The target is signal peptidase I from an Anaerolineales bacterium, possibly just one domain of it: MTQIDASLLADFLKESLHQNQYPRLTVTSNSMLPLLRRGDQIILESVRITELQPGDIITILHQAQLLTHRYWGTLKQDGQEQLLTRGDRPLQFDAPTPGENLVGRVAQRMRQGHTLSLQAGWGEWLNRRLAQLSQYEWRWFAADHAAHTMTLSRQTSLTTRILRRVLLLSSTLLTFLVDKGSHVLNQA

The starting design is a 64-residue minibinder: MYRIEIDFFDDPDDKPRRKRGGYDFYARITVDREAPFKFKKLIERLKNYKLEEYDDHVELYLFE

Structure prediction before any mutation:
Amino acid sequence: MTQIDASLLADFLKESLHQNQYPRLTVTSNSMLPLLRRGDQIILESVRITELQPGDIITILHQAQLLTHRYWGTLKQDGQEQLLTRGDRPLQFDAPTPGENLVGRVAQRMRQGHTLSLQAGWGEWLNRRLAQLSQYEWRWFAADHAAHTMTLSRQTSLTTRILRRVLLLSSTLLTFLVDKGSHVLNQA
Amino acid sequence: MYRIEIDFFDDPDDKPRRKRGGYDFYARITVDREAPFKFKKLIERLKNYKLEEYDDHVELYLFE
């Protein structure tokens, strides 16, 4: 429980982005494993809602917290744009977030001095593949493909657990290979 | 480009608190002194903070 309002931090981050800066944040959870791990640093860039592509990773002000999850799309409800997001590990989509609560897009991940761009090169390729795996998981096992309450059917079903383990192993291997490849190429 | 960093030292879901001893800060904001914006808006709305100034940067520590 924190006494600081996450909206104050979001305003500070938005101001820095409007000043053409690239603020750096610490990742505080493993909900985006394997791409983002607790203790990683992420570098944000400014982005407008119209520039977002499904699969981008964005930071939003969500329910009094700064939340960094994968962007799935934008819905219009009563003339208001709503951002749909989901972490790569959780089974449920986040509650829709008003568009004005968009803070920024993750441009880079830093881990122990190694930087991986998510907007270019092998990092972009990796990010798109991880988004595809997440989409396959949803298309195959979502309990309800309508509305924003996308939950995998039978959270405890054996089939769901096996699929998620396979997806996690595949994602982890791809991430490891890209991290190794990028590290070698960056050592000139 | 200016240094603008927010370091979190707390898991929002599971942060341990010290029961005794010193106060624990949960976040630190680091900004180069020459950055084109100021902490004023943020500080005016904060309840518990400590500002430490250095020659080239400023650190703002946030407490529970």

The site on the target combines an exposed strand, Arg24 to Thr26, with a helix bearing Leu8, Leu9, Phe12 and Leu13. The binder's first strand pairs with the target strand through backbone hydrogen bonds, while its second strand and its helix lean on the target helix.

Nothing here is measured in a lab; structures and outcomes alike are computed. Every candidate carries mutations made in the incumbent, the best binder so far, and is compared with it.

What does Asp13Leu do in a binder loop?

Result: It is predicted to be neutral, and the starting design stays. Asp13 has no persistent contact with the target, so there is little to lose. The candidate has no reliable pose, however, leaving the leucine's role unknown.

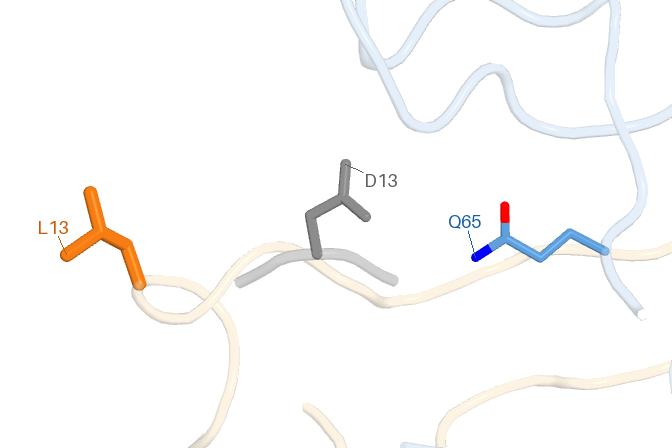
Asp13Leu, laid onto the earlier design's pose near target Gln65, with the old side chain gray, the new one orange and target residues blue. In every panel, a dashed line is a polar contact in that particular model; the text goes by what most predictions agree on, which may be fewer bonds.

And Asp7Glu, which lengthens an acid on the binder's first strand?

Result: The candidate ranks higher and becomes the incumbent. Asp7 hydrogen-bonds to target Thr26 and Gln41, whereas Glu7 only grazes them. Meanwhile binder Glu5 gains a hydrogen bond to Gln41, binder Asp11 packs against target Arg38, and binder Leu46 reaches target Leu8. The benefit may come from these adjustments elsewhere.

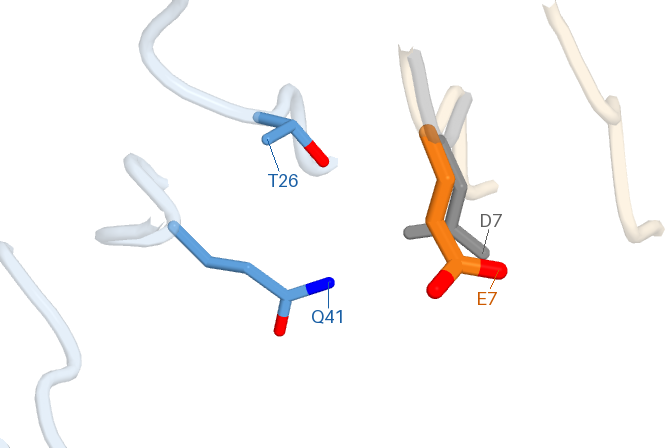
Asp7Glu with target Thr26 and Gln41.

What if Glu7Arg reverses that charge, together with Arg18Tyr?

Result: The pair is predicted to be beneficial, and both carry forward. Arg7 brushes target Thr26 and Gln41 as lightly as glutamate does, and loop position 18 has no lasting contact before or after. Binder Ile6 gains packing on target Leu9, and binder Glu64 hydrogen-bonds to the backbone of target Met1, while binder Asp11 loses its packing on Arg38. The mutated residues' own contacts do not explain the gain.

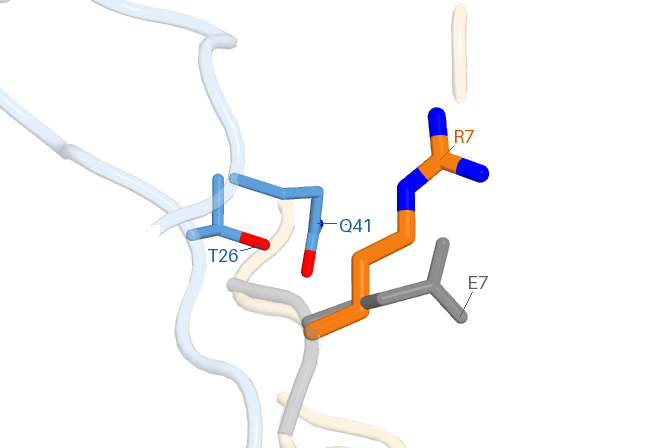
Glu7Arg with target Thr26 and Gln41.

How do Arg7Glu, Lys38Leu, Phe39Leu and Glu64Asp fare together?

Result: This candidate ranks higher, and all four mutations enter the incumbent. In the binder's helix, Leu39 takes over the phenylalanine's packing on target Phe12, and Leu38 lightly meets target Phe12 and Gln19, where lysine has no regular contact. The shorter Asp64 gives up the hydrogen bond to target Met1, and binder Ile4, Ile6 and Phe37 each lose some packing.

Leucines may suit the surface around Phe12, but no mutation can be credited alone. Position 7 remains a glancing contact and has now appeared in improved designs with either charge.

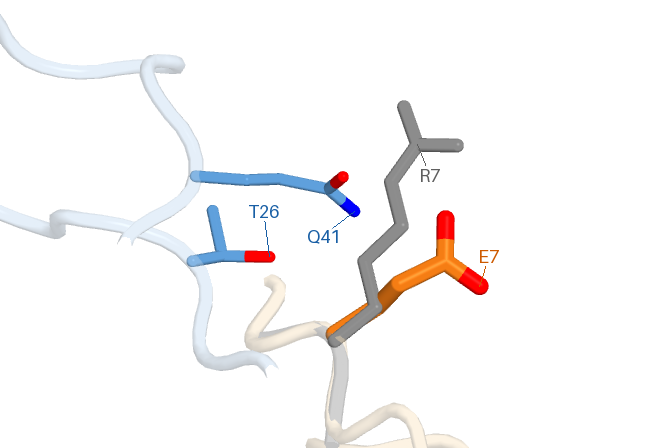
Arg7Glu with target Thr26 and Gln41.

What follows from Ile6Gln, Tyr26Ile, Leu39Val and Arg45Tyr?

Result: They are predicted to destabilize the complex severely, and the incumbent stays. In the incumbent, binder Ile6 nestles against target Phe12, Leu13 and Leu25 while its backbone pairs with Arg24 and Thr26. Binder Tyr26 rests on target Met1 and Asp5, hydrogen-bonding to the latter. Binder Leu39 covers Phe12, and binder Arg45 lies along target Leu8 and forms a salt bridge with target Asp11.

The candidate has no dependable pose. A polar amide among hydrophobic side chains is a plausible culprit, but all four mutations disturb working contacts.

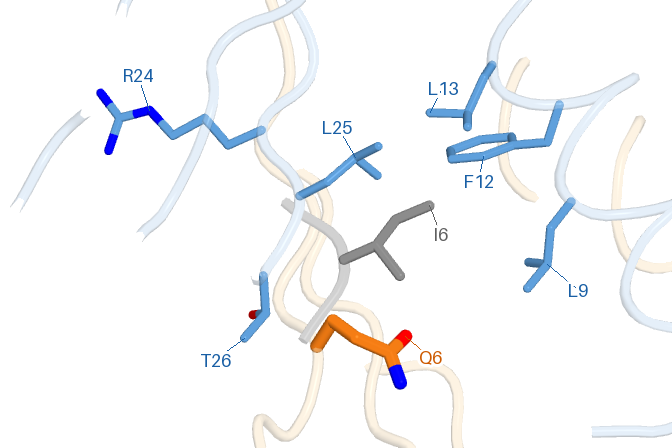
Ile6Gln, laid onto the earlier design's pose, with target Leu9, Phe12, Leu13, Arg24, Leu25 and Thr26.

Suppose Ile6Gln comes with Tyr2Trp, Ile29Gln and Val31Thr instead?

Result: The candidate ranks far lower and is dropped. Binder Tyr2 normally packs and makes a backbone hydrogen bond at target Gln21. On the binder's second strand, Ile29 presses on target Phe12 and Val31 skims it. No trustworthy pose emerges, probably because the surroundings of Phe12 turn polar, and burying polar groups without hydrogen-bond partners is costly. Ile6Gln is suspect again, though not isolated.

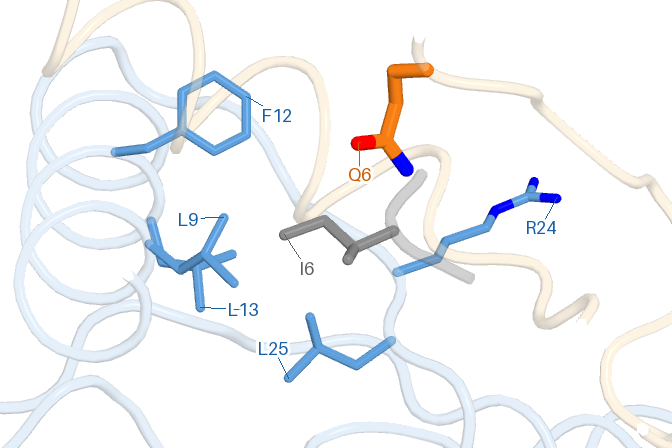
Ile6Gln, laid onto the earlier design's pose, with target Leu9, Phe12, Leu13, Arg24 and Leu25.

What about Ile4Tyr alone, on the binder's first strand?

Result: It is predicted to be strongly deleterious and is not kept. Ile4 fits among target Phe12, Gln21 and Pro23, and its backbone pairs with Arg24. With tyrosine, the binder cannot be placed with confidence. This time one mutation is responsible. The long ring probably overfills the space, and shifting this residue would also strain the strand pairing.

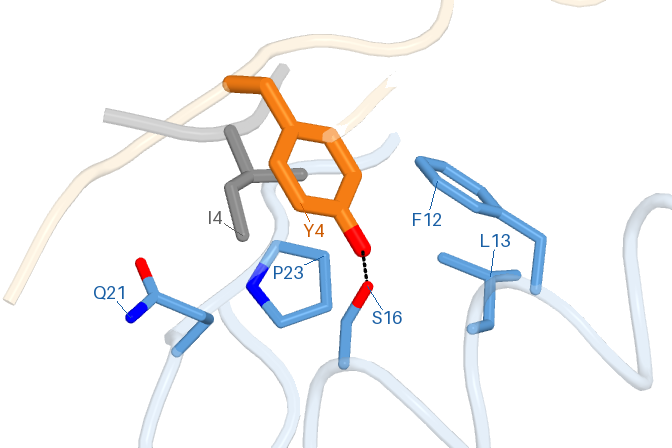
Ile4Tyr with target Phe12, Leu13, Ser16, Gln21 and Pro23.

How does Leu62Met play out on the binder's fourth strand?

Result: The candidate ranks lower, so leucine stays. Leu62 only just reaches target Leu9, and the longer methionine packs against it properly, but binder Asp10 loses a salt bridge with target Arg38. That loss or methionine's flexibility might contribute; the contacts do not settle it. Extra packing does not guarantee a better design.

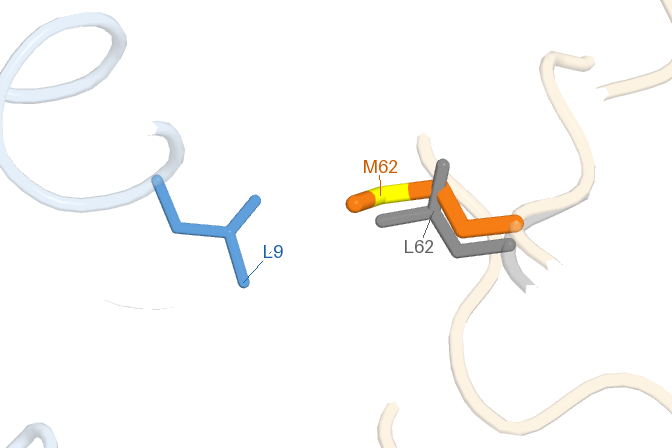
Leu62Met with target Leu9.

What happens with Met1Gln at the binder's N terminus?

Result: It is predicted to stabilize the complex and joins the incumbent. Both side chains lie against target Tyr22, so the contacts offer no clear reason. Perhaps an amide suits a chain end likely to be exposed to water, while still resting on the ring.

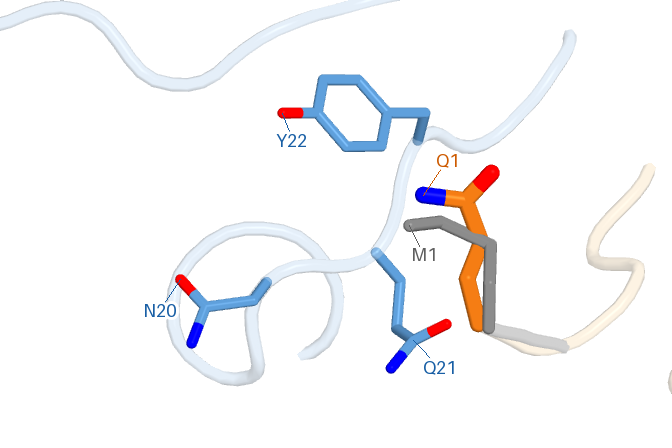
Met1Gln with target Asn20, Gln21 and Tyr22.

Where do Ile6Leu, Asp10Glu, Tyr26Gln and Phe63Leu take the design?

Result: It ranks lower, and the incumbent holds. Binder Leu6 keeps the strand pairing and the contacts with target Leu13 and Leu25, but trades Phe12 for Leu9. Binder Glu10 loses the aspartate's packing on target Thr28 and its salt bridge with Arg38.

Binder Gln26 leaves target Met1 and Asp5 to pack on Gln3 and hydrogen-bond to the backbone of Thr2 and Ile4. Binder position 63 shifts its faint contact from Asp5 to target Ile4, and binder Phe8 loses Met1. The target's N terminus seems to be held differently, perhaps less well without the ring at 26, though the blame cannot be divided.

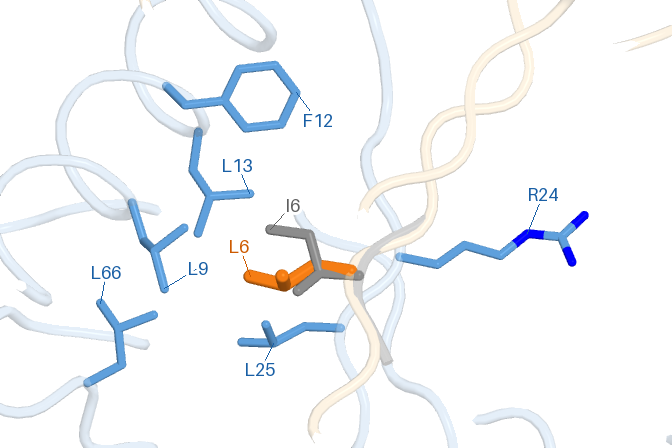
Ile6Leu with target Leu9, Phe12, Leu13, Arg24, Leu25 and Leu66.

What comes of Phe8Gly, Leu39Met, Arg45Glu and Leu46His?

Result: The combination is predicted to be highly deleterious and is discarded. In the incumbent, binder Phe8 packs on target Met1, Leu9 and Thr28, binder Leu39 on Phe12, and binder Leu46 faintly on Asp5 and Leu8. The candidate lacks a credible pose, but chemistry suggests two problems. Glycine removes a side chain and tends to weaken a strand, and Glu45 puts an acid where arginine pairs with target Asp11.

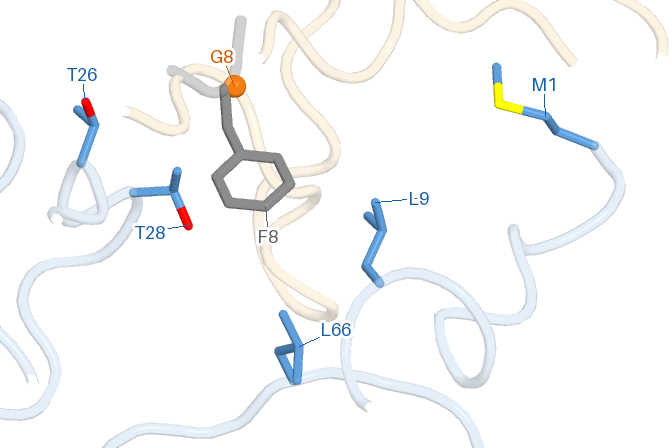
Phe8Gly with target Met1, Leu9, Thr26, Thr28 and Leu66.

And the set Ile4Val, Asp11Glu, Phe37Met and Arg45Gln?

Result: This one ranks much lower and is set aside. Binder Val4 keeps the backbone pairing and the packing on target Phe12 and Pro23, but no longer reaches Gln21. Binder Gln45 still lies on target Leu8 but cannot form the salt bridge with target Asp11. Binder positions 11 and 37 lose slight contacts with target Arg38 and Gln19, respectively.

New packing by binder Leu38 on target Glu15 and Ser16 does not make up the difference. An underfilled space at 4 and the missing charge at 45 are reasonable suspects.

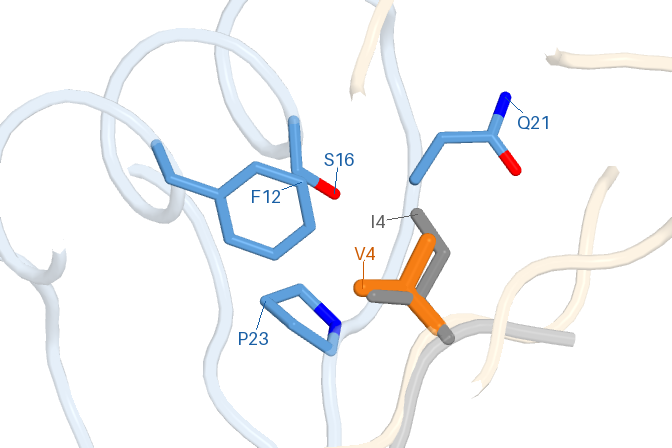
Ile4Val with target Phe12, Ser16, Gln21 and Pro23.

What is the effect of Phe8Val with Tyr26Phe?

Result: The pair ranks higher and gives a new incumbent. Binder Val8 keeps target Met1 but lets go of Leu9 and Thr28. Binder Phe26 stays on Met1 and Asp5 without the hydroxyl's hydrogen bond. Binder Glu7 now packs on target Thr26, while the salt bridge from binder Asp10 to Arg38 and the contact from binder Leu62 to Leu9 disappear.

These losses evidently are affordable, but the contacts do not explain the gain. Valine's preference for strands may help, though neither mutation is tested alone.

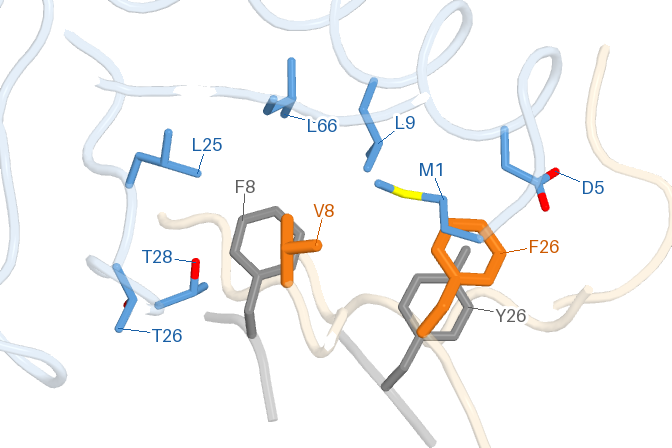
Phe8Val and Tyr26Phe with target Met1, Asp5, Leu9, Leu25, Thr26, Thr28 and Leu66.

How does the design respond to Asp14Tyr and Leu38Val?

Result: A large destabilization of the complex is predicted, and neither is kept. Binder loop position 14 has no consistent contact with either side chain. Binder Val38 still grazes target Phe12 but loses leucine's light touch on Gln19. So small a change hardly explains the drop. Valine suits helices less well than leucine, so the cause may lie within the binder.

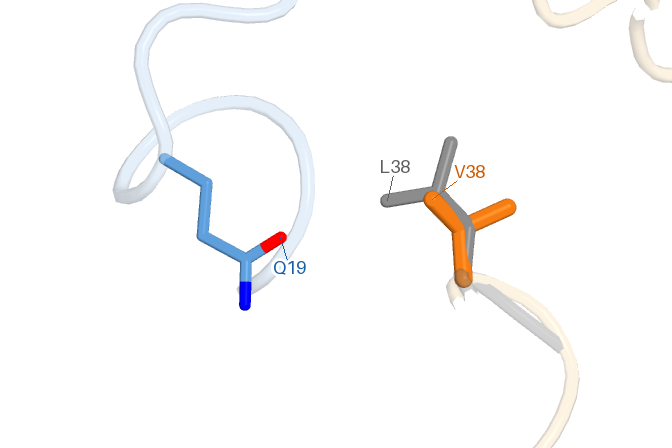
Leu38Val with target Gln19.

What if Ile6Leu is paired with Arg17Tyr?

Result: The predicted effect is neutral, and the incumbent remains. Binder Leu6 again swaps target Phe12 for Leu9 while keeping Leu13, Leu25 and the backbone pairing. Loop position 17 stays out of regular contact, and binder Asp14 gains a salt bridge with target Arg38. Leucine seems acceptable at 6, which suggests that its earlier companions account for that candidate's decline.

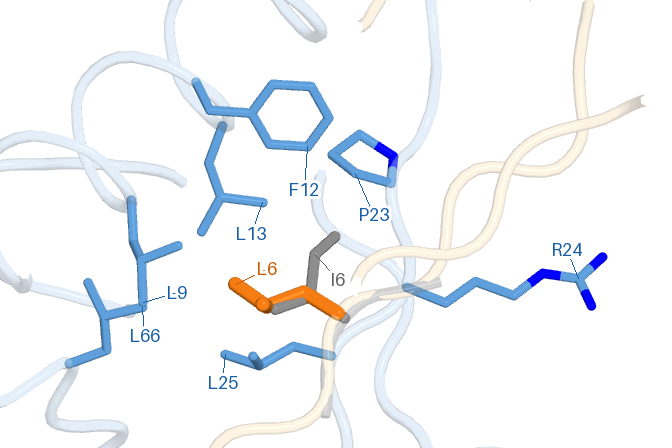
Ile6Leu with target Leu9, Phe12, Leu13, Pro23, Arg24, Leu25 and Leu66.

The best design overall carries Met1Gln, Asp7Glu, Phe8Val, Arg18Tyr, Tyr26Phe, Lys38Leu, Phe39Leu and Glu64Asp. It ranks far higher than the start, and its interface is predicted with confidence.

Its sequence is: QYRIEIEVFDDPDDKPRYKRGGYDFFARITVDREAPFLLKKLIERLKNYKLEEYDDHVELYLFD

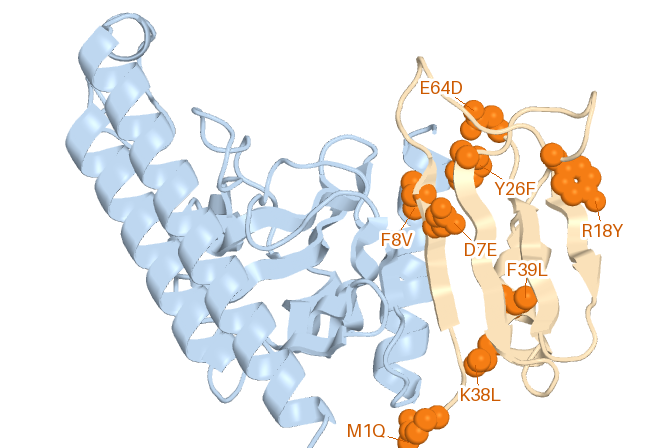
The final complex, with the target pale blue, the binder pale orange and side chains that differ from the start as orange spheres.

What, then, does this target want? The predictions favor a binder strand paired with target Arg24 and Thr26, with isoleucine at position 4 and isoleucine or leucine at 6. Binder Glu5 adds a salt bridge to Arg24, and Tyr2 a backbone hydrogen bond to Gln21. Hydrophobic binder residues Ile29, Leu39 and Leu42 surround target Phe12, while an aromatic ring at 26 covers target Met1 and Asp5. On the binder's helix, Lys41 and Arg45 complement target Glu15 and Asp11. Position 7 accepts either charge, and valine suffices at 8.

The predictions argue most directly against tyrosine at 4 and methionine at 62. With less certainty, since these mutations come in groups, they disfavor polar side chains at 6 and 29, glycine at 8, valine at 4 or 38, and losing the positive charge at 45.